Researcher: The surface this binder covers on Stage V sporulation protein S combines a cluster of lysines with a largely nonpolar stretch of helix. The binder is a 92-residue miniprotein that lays two helices across it.

The target sequence is: MEVLKVSAKSKPKSVAGALAAVLREKSSAEIQAVGAGAVNQAVKAIAIARGFVAPNGIDLIAIPAFSEIEIDGETRTAIKFIVEPR

The starting binder is: SILMNQINQLAVQAFALFVIAVQYLHASGGGDQEALDLADQADDVDDDAGQLADDLAETGDEKKARKELKKLQKRYKKVEKKVKKYVKRANQ

Co-folded model of the target and the binder:
Amino acid sequence: MEVLKVSAKSKPKSVAGALAAVLREKSSAEIQAVGAGAVNQAVKAIAIARGFVAPNGIDLIAIPAFSEIEIDGETRTAIKFIVEPR
Amino acid sequence: SILMNQINQLAVQAFALFVIAVQYLHASGGGDQEALDLADQADDVDDDAGQLADDLAETGDEKKARKELKKLQKRYKKVEKKVKKYVKRANQ
């Protein structure tokens, strides 16, 4: 599974392009977002990516969940999105 | 505060432009580069308005925030004009 890390400063257009590329090759992708700003960018990216992969016959869903990640030796709670075809 | 409300209203307005552009992108099957570029420009204003609200909340520097808000409002108007022209063409 490919993991895409998103920050509050990530461009939804760029994240959507990376997400679409992964889903054209693999059965699923994971997006990791720490904090409200990153979650916002991730959701926007998923919305755009649905448009990018629709011509390929791919209809995306996203499943939000919690994840723990390590940043600089400290555990942080993140939201992850499991993105896959319906 | 009135200033914070103005910043938040600008963010809401920019987000609405983003949604419009994405809706046209989706209607095109994802290939409309102009719609994508407009969505990106609207998102930039939305993100910058959010950052400005955060900066004001942290610093309380209203003078700086008013100056930045005027700049963002001008950027918003430019994007709004482009989106309106695009929508008009797309509906012809």

Modeller: All structures and binding outcomes here come from computation, not measurement. Each variant is made from the best design so far, the incumbent, and compared with it.

Researcher: What does D46→W do in the binder's second helix?

Modeller: It is predicted to impair binding, so the starting design stays. D46 forms a salt bridge with target K44, whereas the tryptophan cannot be placed with confidence. Losing the charge pair is a plausible cost.

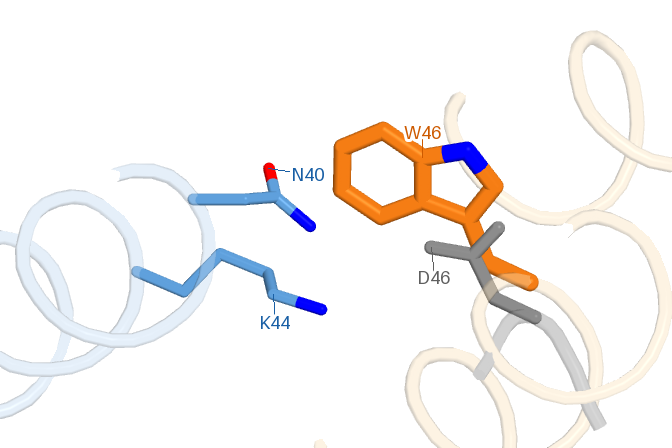
D46→W beside target N40 and K44, with the old side chain gray, the new one orange and target residues blue. Throughout, dashed lines are the polar contacts of just the one model drawn; the description keeps to bonds found in a majority of the models.

Researcher: And D43→S, a turn earlier?

Modeller: That scores far above the start and becomes the incumbent. The aspartate rests against target P12 and pairs with target K44. Serine leaves P12, lying against K44 and hydrogen bonding to it. Binder D40 also gains a salt bridge to target K11, and binder D46 a hydrogen bond to target N40. The smaller side chain may let its neighbours settle closer to their partners.

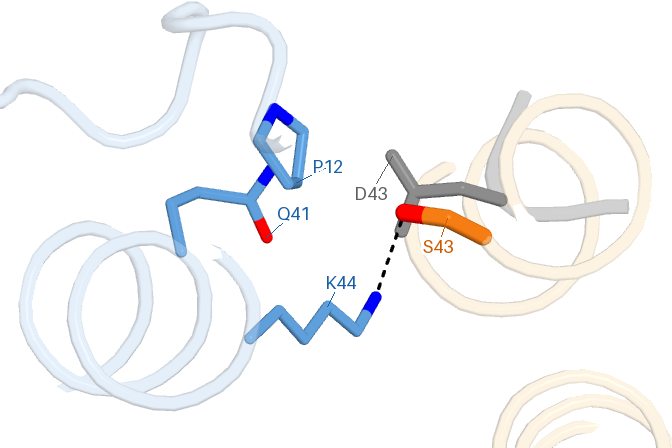
D43→S with target P12, Q41 and K44.

Researcher: What about S43→F at the same position?

Modeller: The change is predicted to be severely damaging. Serine's hydrogen bond to target K44 is given up, and the phenylalanine has no reliable modelled position. The ring is probably too large for this spot.

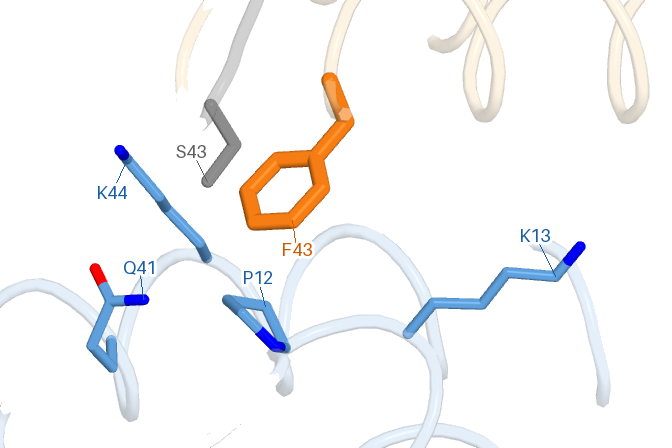
S43→F among target P12, K13, Q41 and K44.

Researcher: How does D46→E fare?

Modeller: It is predicted to improve binding greatly, and is carried forward with S43. Both acids hydrogen bond to target N40 and form a salt bridge with target K44, while binder S43 loses its packing against K44 but keeps its hydrogen bond. These contacts don't explain so large a gain. Glutamate's extra methylene may allow the same partners to be reached with less strain.

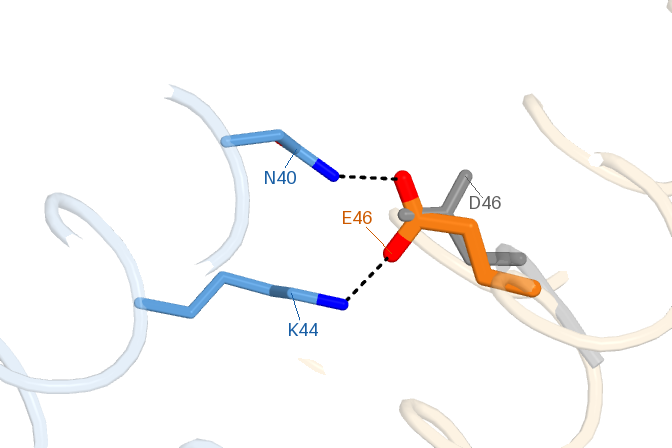
D46→E with target N40 and K44.

Researcher: What happens with S43→N?

Modeller: It falls far below the incumbent. Asparagine still hydrogen bonds to target K44, but also presses on target P12. Binder E46 loses its bond to target N40 and binder D47 its salt bridge to K44, although binder D37 gains one with target K13. Since asparagine is neutral, this suggests that size matters here even without a charge.

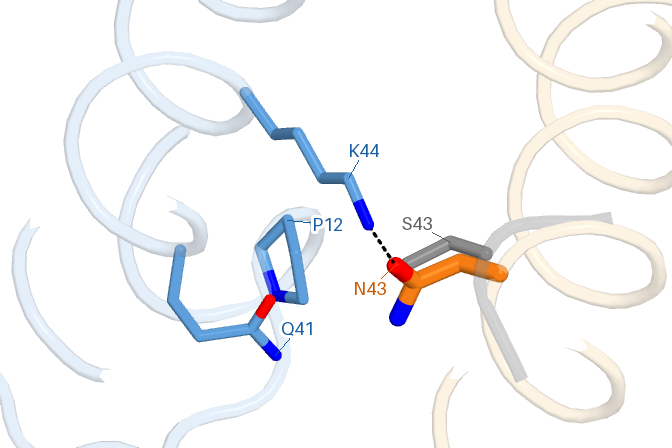
S43→N beside target P12, Q41 and K44.

Researcher: And D40→E, also on the second helix?

Modeller: It is predicted to be tolerated, with no advantage, so D40 stays. Aspartate pairs with target K11 while lying against target K13, and glutamate pairs with K13 instead. Trading one lysine for another appears to be an even exchange.

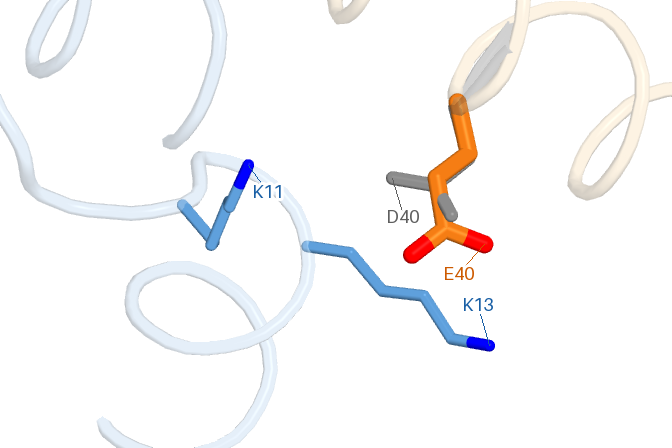
D40→E with target K11 and K13.

Researcher: What does D40→H do there?

Modeller: Predicted binding is greatly impaired. Histidine keeps the contact with target K13 but loses the salt bridge to target K11, and a pairing gained between binder D37 and K13 does not make up for it. Histidine is mostly uncharged at neutral pH, so the two variants together suggest that this position needs an acid.

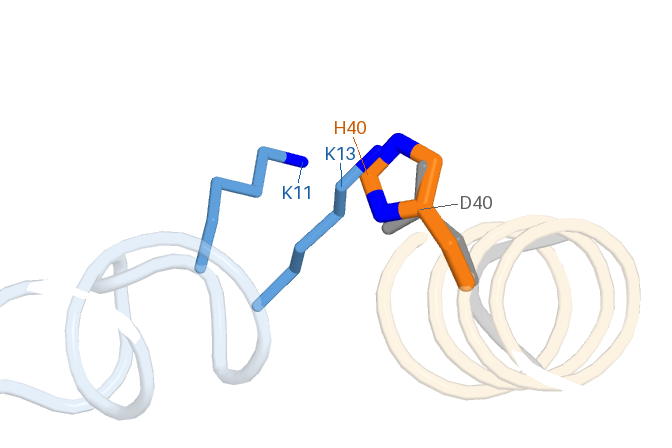
D40→H with target K11 and K13.

Researcher: How about V12→T in the binder's first helix?

Modeller: It scores level with the incumbent and is not kept. Neither valine nor the similarly shaped threonine makes lasting contact with the target, so the added hydroxyl presumably matters little to the interface.

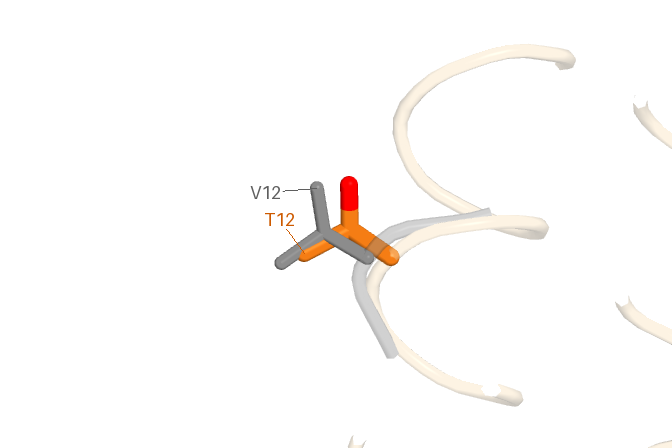
V12→T, with no target residue near enough to be drawn.

Researcher: And L36→F, back on the second helix?

Modeller: That is predicted to be damaging. Leucine lies against target K13 and F52. Phenylalanine keeps F52 and reaches target I48 and G51, but leaves K13. Leucine may be the better shape for spanning the lysine's hydrocarbon stem and the aromatic ring; touching more residues need not mean fitting better.

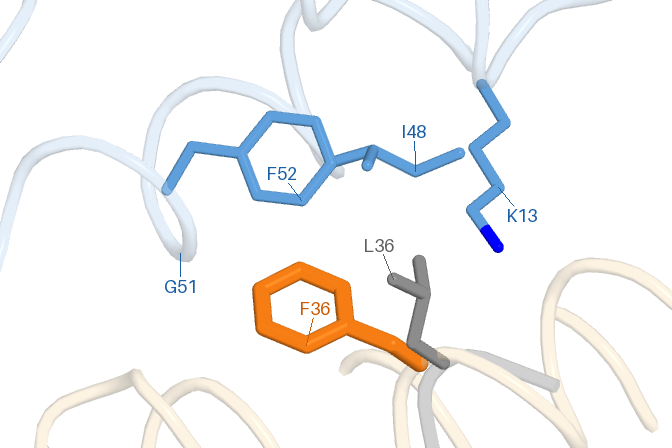
L36→F among target K13, I48, G51 and F52.

Researcher: What comes of H26→D in the first helix?

Modeller: The variant scores below the incumbent. Histidine hydrogen bonds to the backbone of target A47, whereas aspartate only grazes target A47, R50 and G51, forming no salt bridge with the arginine. Aspartate is shorter and cannot normally donate a hydrogen bond, either of which could explain the loss.

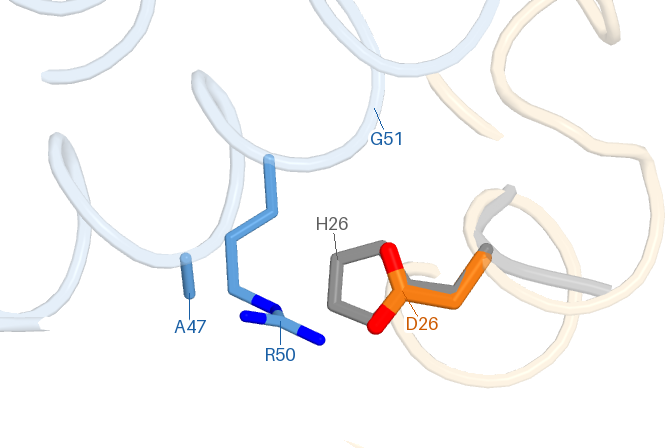
H26→D near target A47, R50 and G51.

Researcher: And F18→W, on that same helix?

Modeller: Tryptophan is predicted to impair binding. Either ring sits on target K44 and I48, but with tryptophan, binder F15 loses contact with K44 and binder V22 with target A47. Binder D37 does gain a salt bridge to target K13. The larger ring may hold its own helix away from the surface.

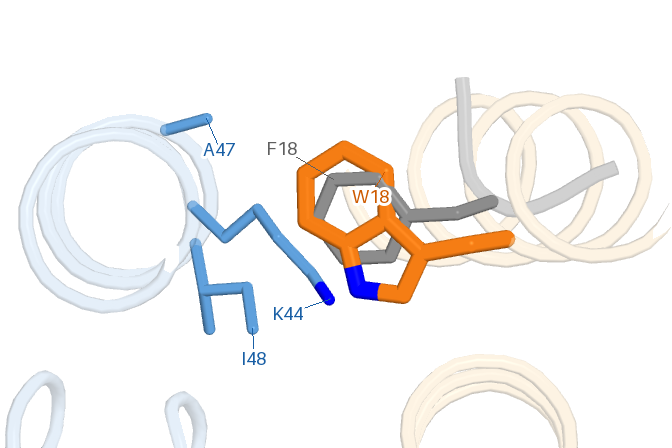
F18→W with target K44, A47 and I48.

Researcher: What about Q51→S, further along the second helix?

Modeller: The prediction is essentially unchanged, and Q51 stays. Glutamine only brushes target K9, and serine has no persistent partner. This position seems to lie at the rim of the interface, with little to lose.

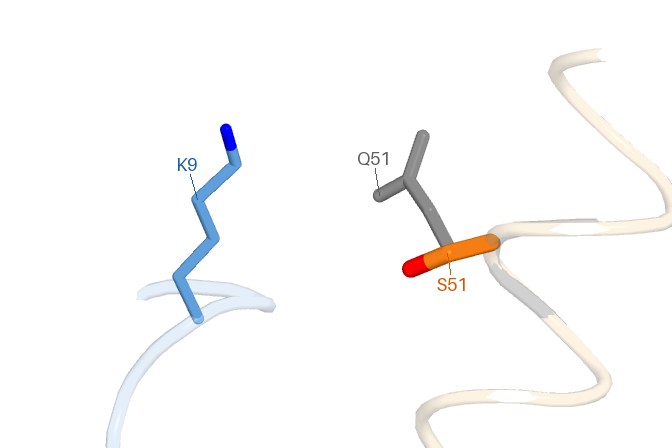
Q51→S near target K9.

Researcher: How does D47→S compare, a turn back?

Modeller: It is predicted to be tolerated, without displacing the incumbent. Aspartate hydrogen bonds to target Q41 and pairs with target K44, and serine scarcely reaches either. Elsewhere, binder D37 gains its bridge to target K13 and binder V22 leaves target A47. Losing two polar interactions costs surprisingly little, perhaps because binder E46 already supplies K44 with a countercharge.

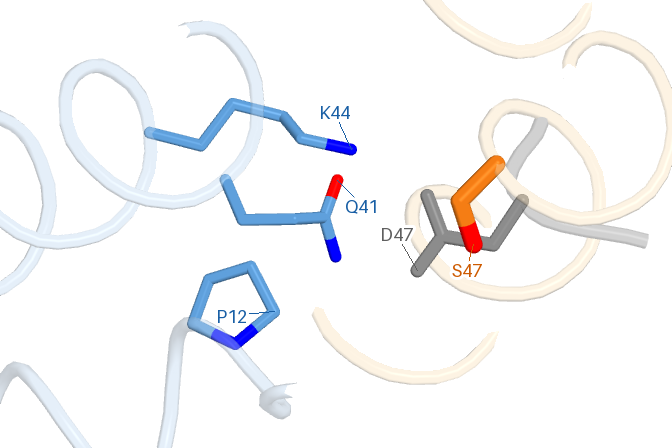
D47→S with target P12, Q41 and K44.

Researcher: What does L25→F do in the first helix?

Modeller: It is predicted to be advantageous, and joins S43 and E46 in the incumbent. Leucine lies on target G51, while phenylalanine covers both G51 and target F52. Glycine has no side chain, leaving a flat patch that a ring can cover, and the added aromatic contact probably helps. Binder D37 also gains the bridge to target K13 and binder V22 leaves target A47, but the same shifts accompany D47→S without benefit.

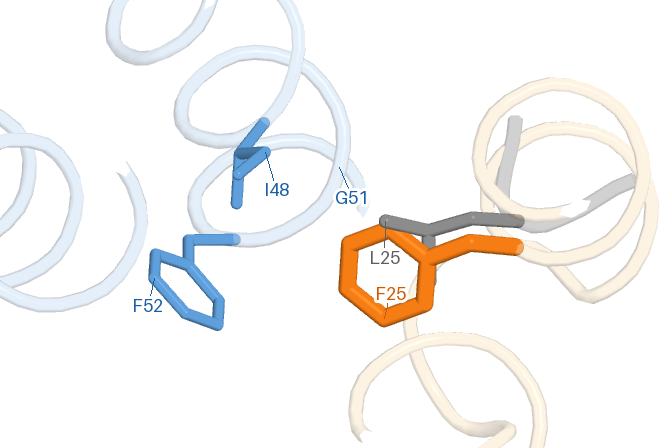
L25→F beside target I48, G51 and F52.

Researcher: And S43→D in this new background?

Modeller: Restoring the aspartate scores below the incumbent, so serine stays. The hydrogen bond to target K44 becomes a salt bridge, but contact with target P12 returns and binder E46 loses its bond to target N40. Asparagine shows those last two effects too, supporting the idea that extra bulk here disturbs the neighbours.

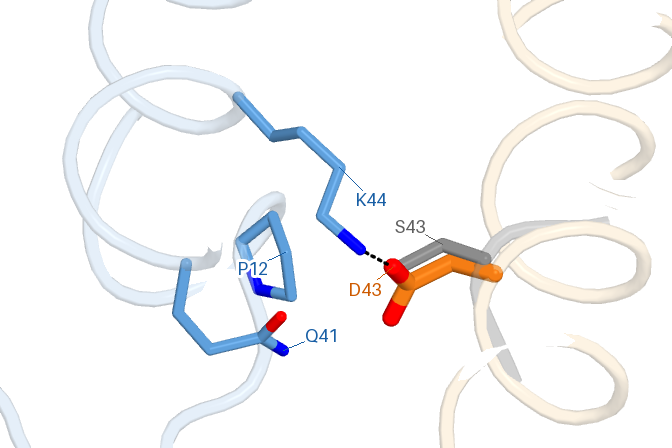
S43→D with target P12, Q41 and K44.

Researcher: What is the result of D47→Y?

Modeller: It is predicted to be damaging. Tyrosine gives up the interactions with target Q41 and K44 and lies against target A8 and K9 instead. Serine loses those bonds at no evident cost, so accommodating the large ring is the likelier problem.

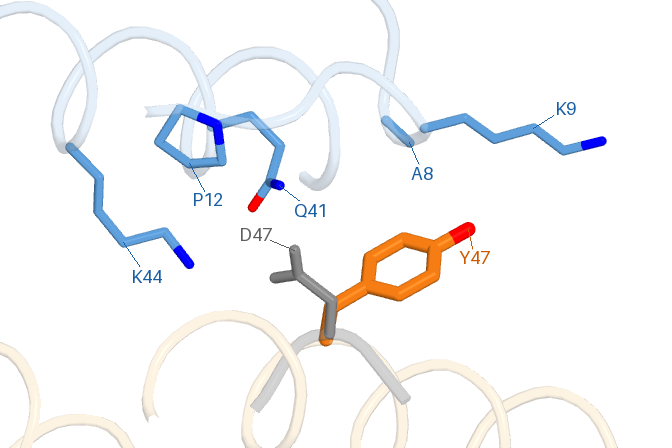
D47→Y among target A8, K9, P12, Q41 and K44.

Researcher: And D47→T?

Modeller: Threonine scores about even with the incumbent, which keeps D47. It preserves the hydrogen bond to target Q41 but not the salt bridge to target K44, again suggesting that the charge here is dispensable.

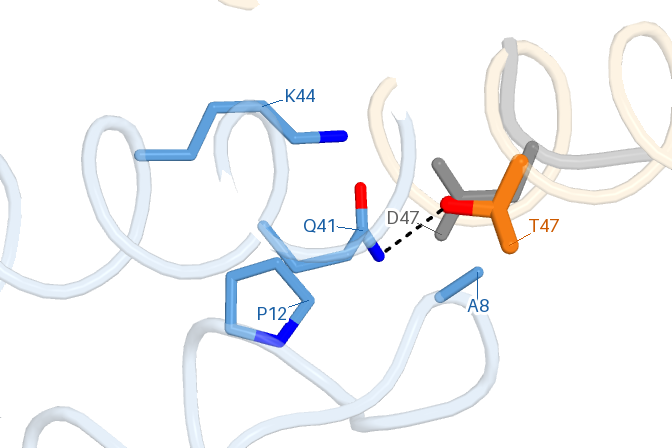
D47→T with target A8, P12, Q41 and K44.

Researcher: Which design comes out best overall?

Modeller: The one carrying L25→F + D43→S + D46→E. It scores far above the start, and its interface is predicted with confidence.

Its sequence is: SILMNQINQLAVQAFALFVIAVQYFHASGGGDQEALDLADQASDVEDDAGQLADDLAETGDEKKARKELKKLQKRYKKVEKKVKKYVKRANQ

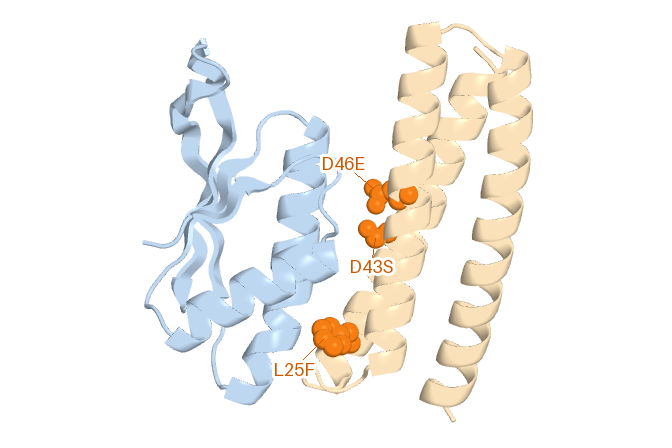
The whole final complex, with the target pale blue, the binder pale orange and the side chains changed by L25→F + D43→S + D46→E as orange spheres.

Researcher: So what does this target want from a binder?

Modeller: Facing the target's lysines, the predictions favor well-placed acids. Binder position 40 takes aspartate or glutamate beside target K11 and K13, and position 46 prefers glutamate for target N40 and K44. Between them, position 43 does best with a small serine that hydrogen bonds to K44. Binder D37 and D44 also pair with target K13 and K11 respectively, though no variant tests them. Binder position 47 accepts aspartate, serine or threonine.

Along the target's helix, they favor closely fitted packing: binder F18 on target K44 and I48, binder F25 on target G51 and F52, and binder L36 between target K13 and F52. Binder F15, also untested, rests on K44, and binder H26 supplies a hydrogen bond to the backbone of target A47.

In the binder, the predictions argue against the larger side chains tried at 43, histidine at 40, aspartate at 26, tryptophan at 18 or 46, phenylalanine at 36 and tyrosine at 47. Added bulk is favored at 25 and, as glutamate, at 46, and in both cases the new side chain keeps the partners of the old one.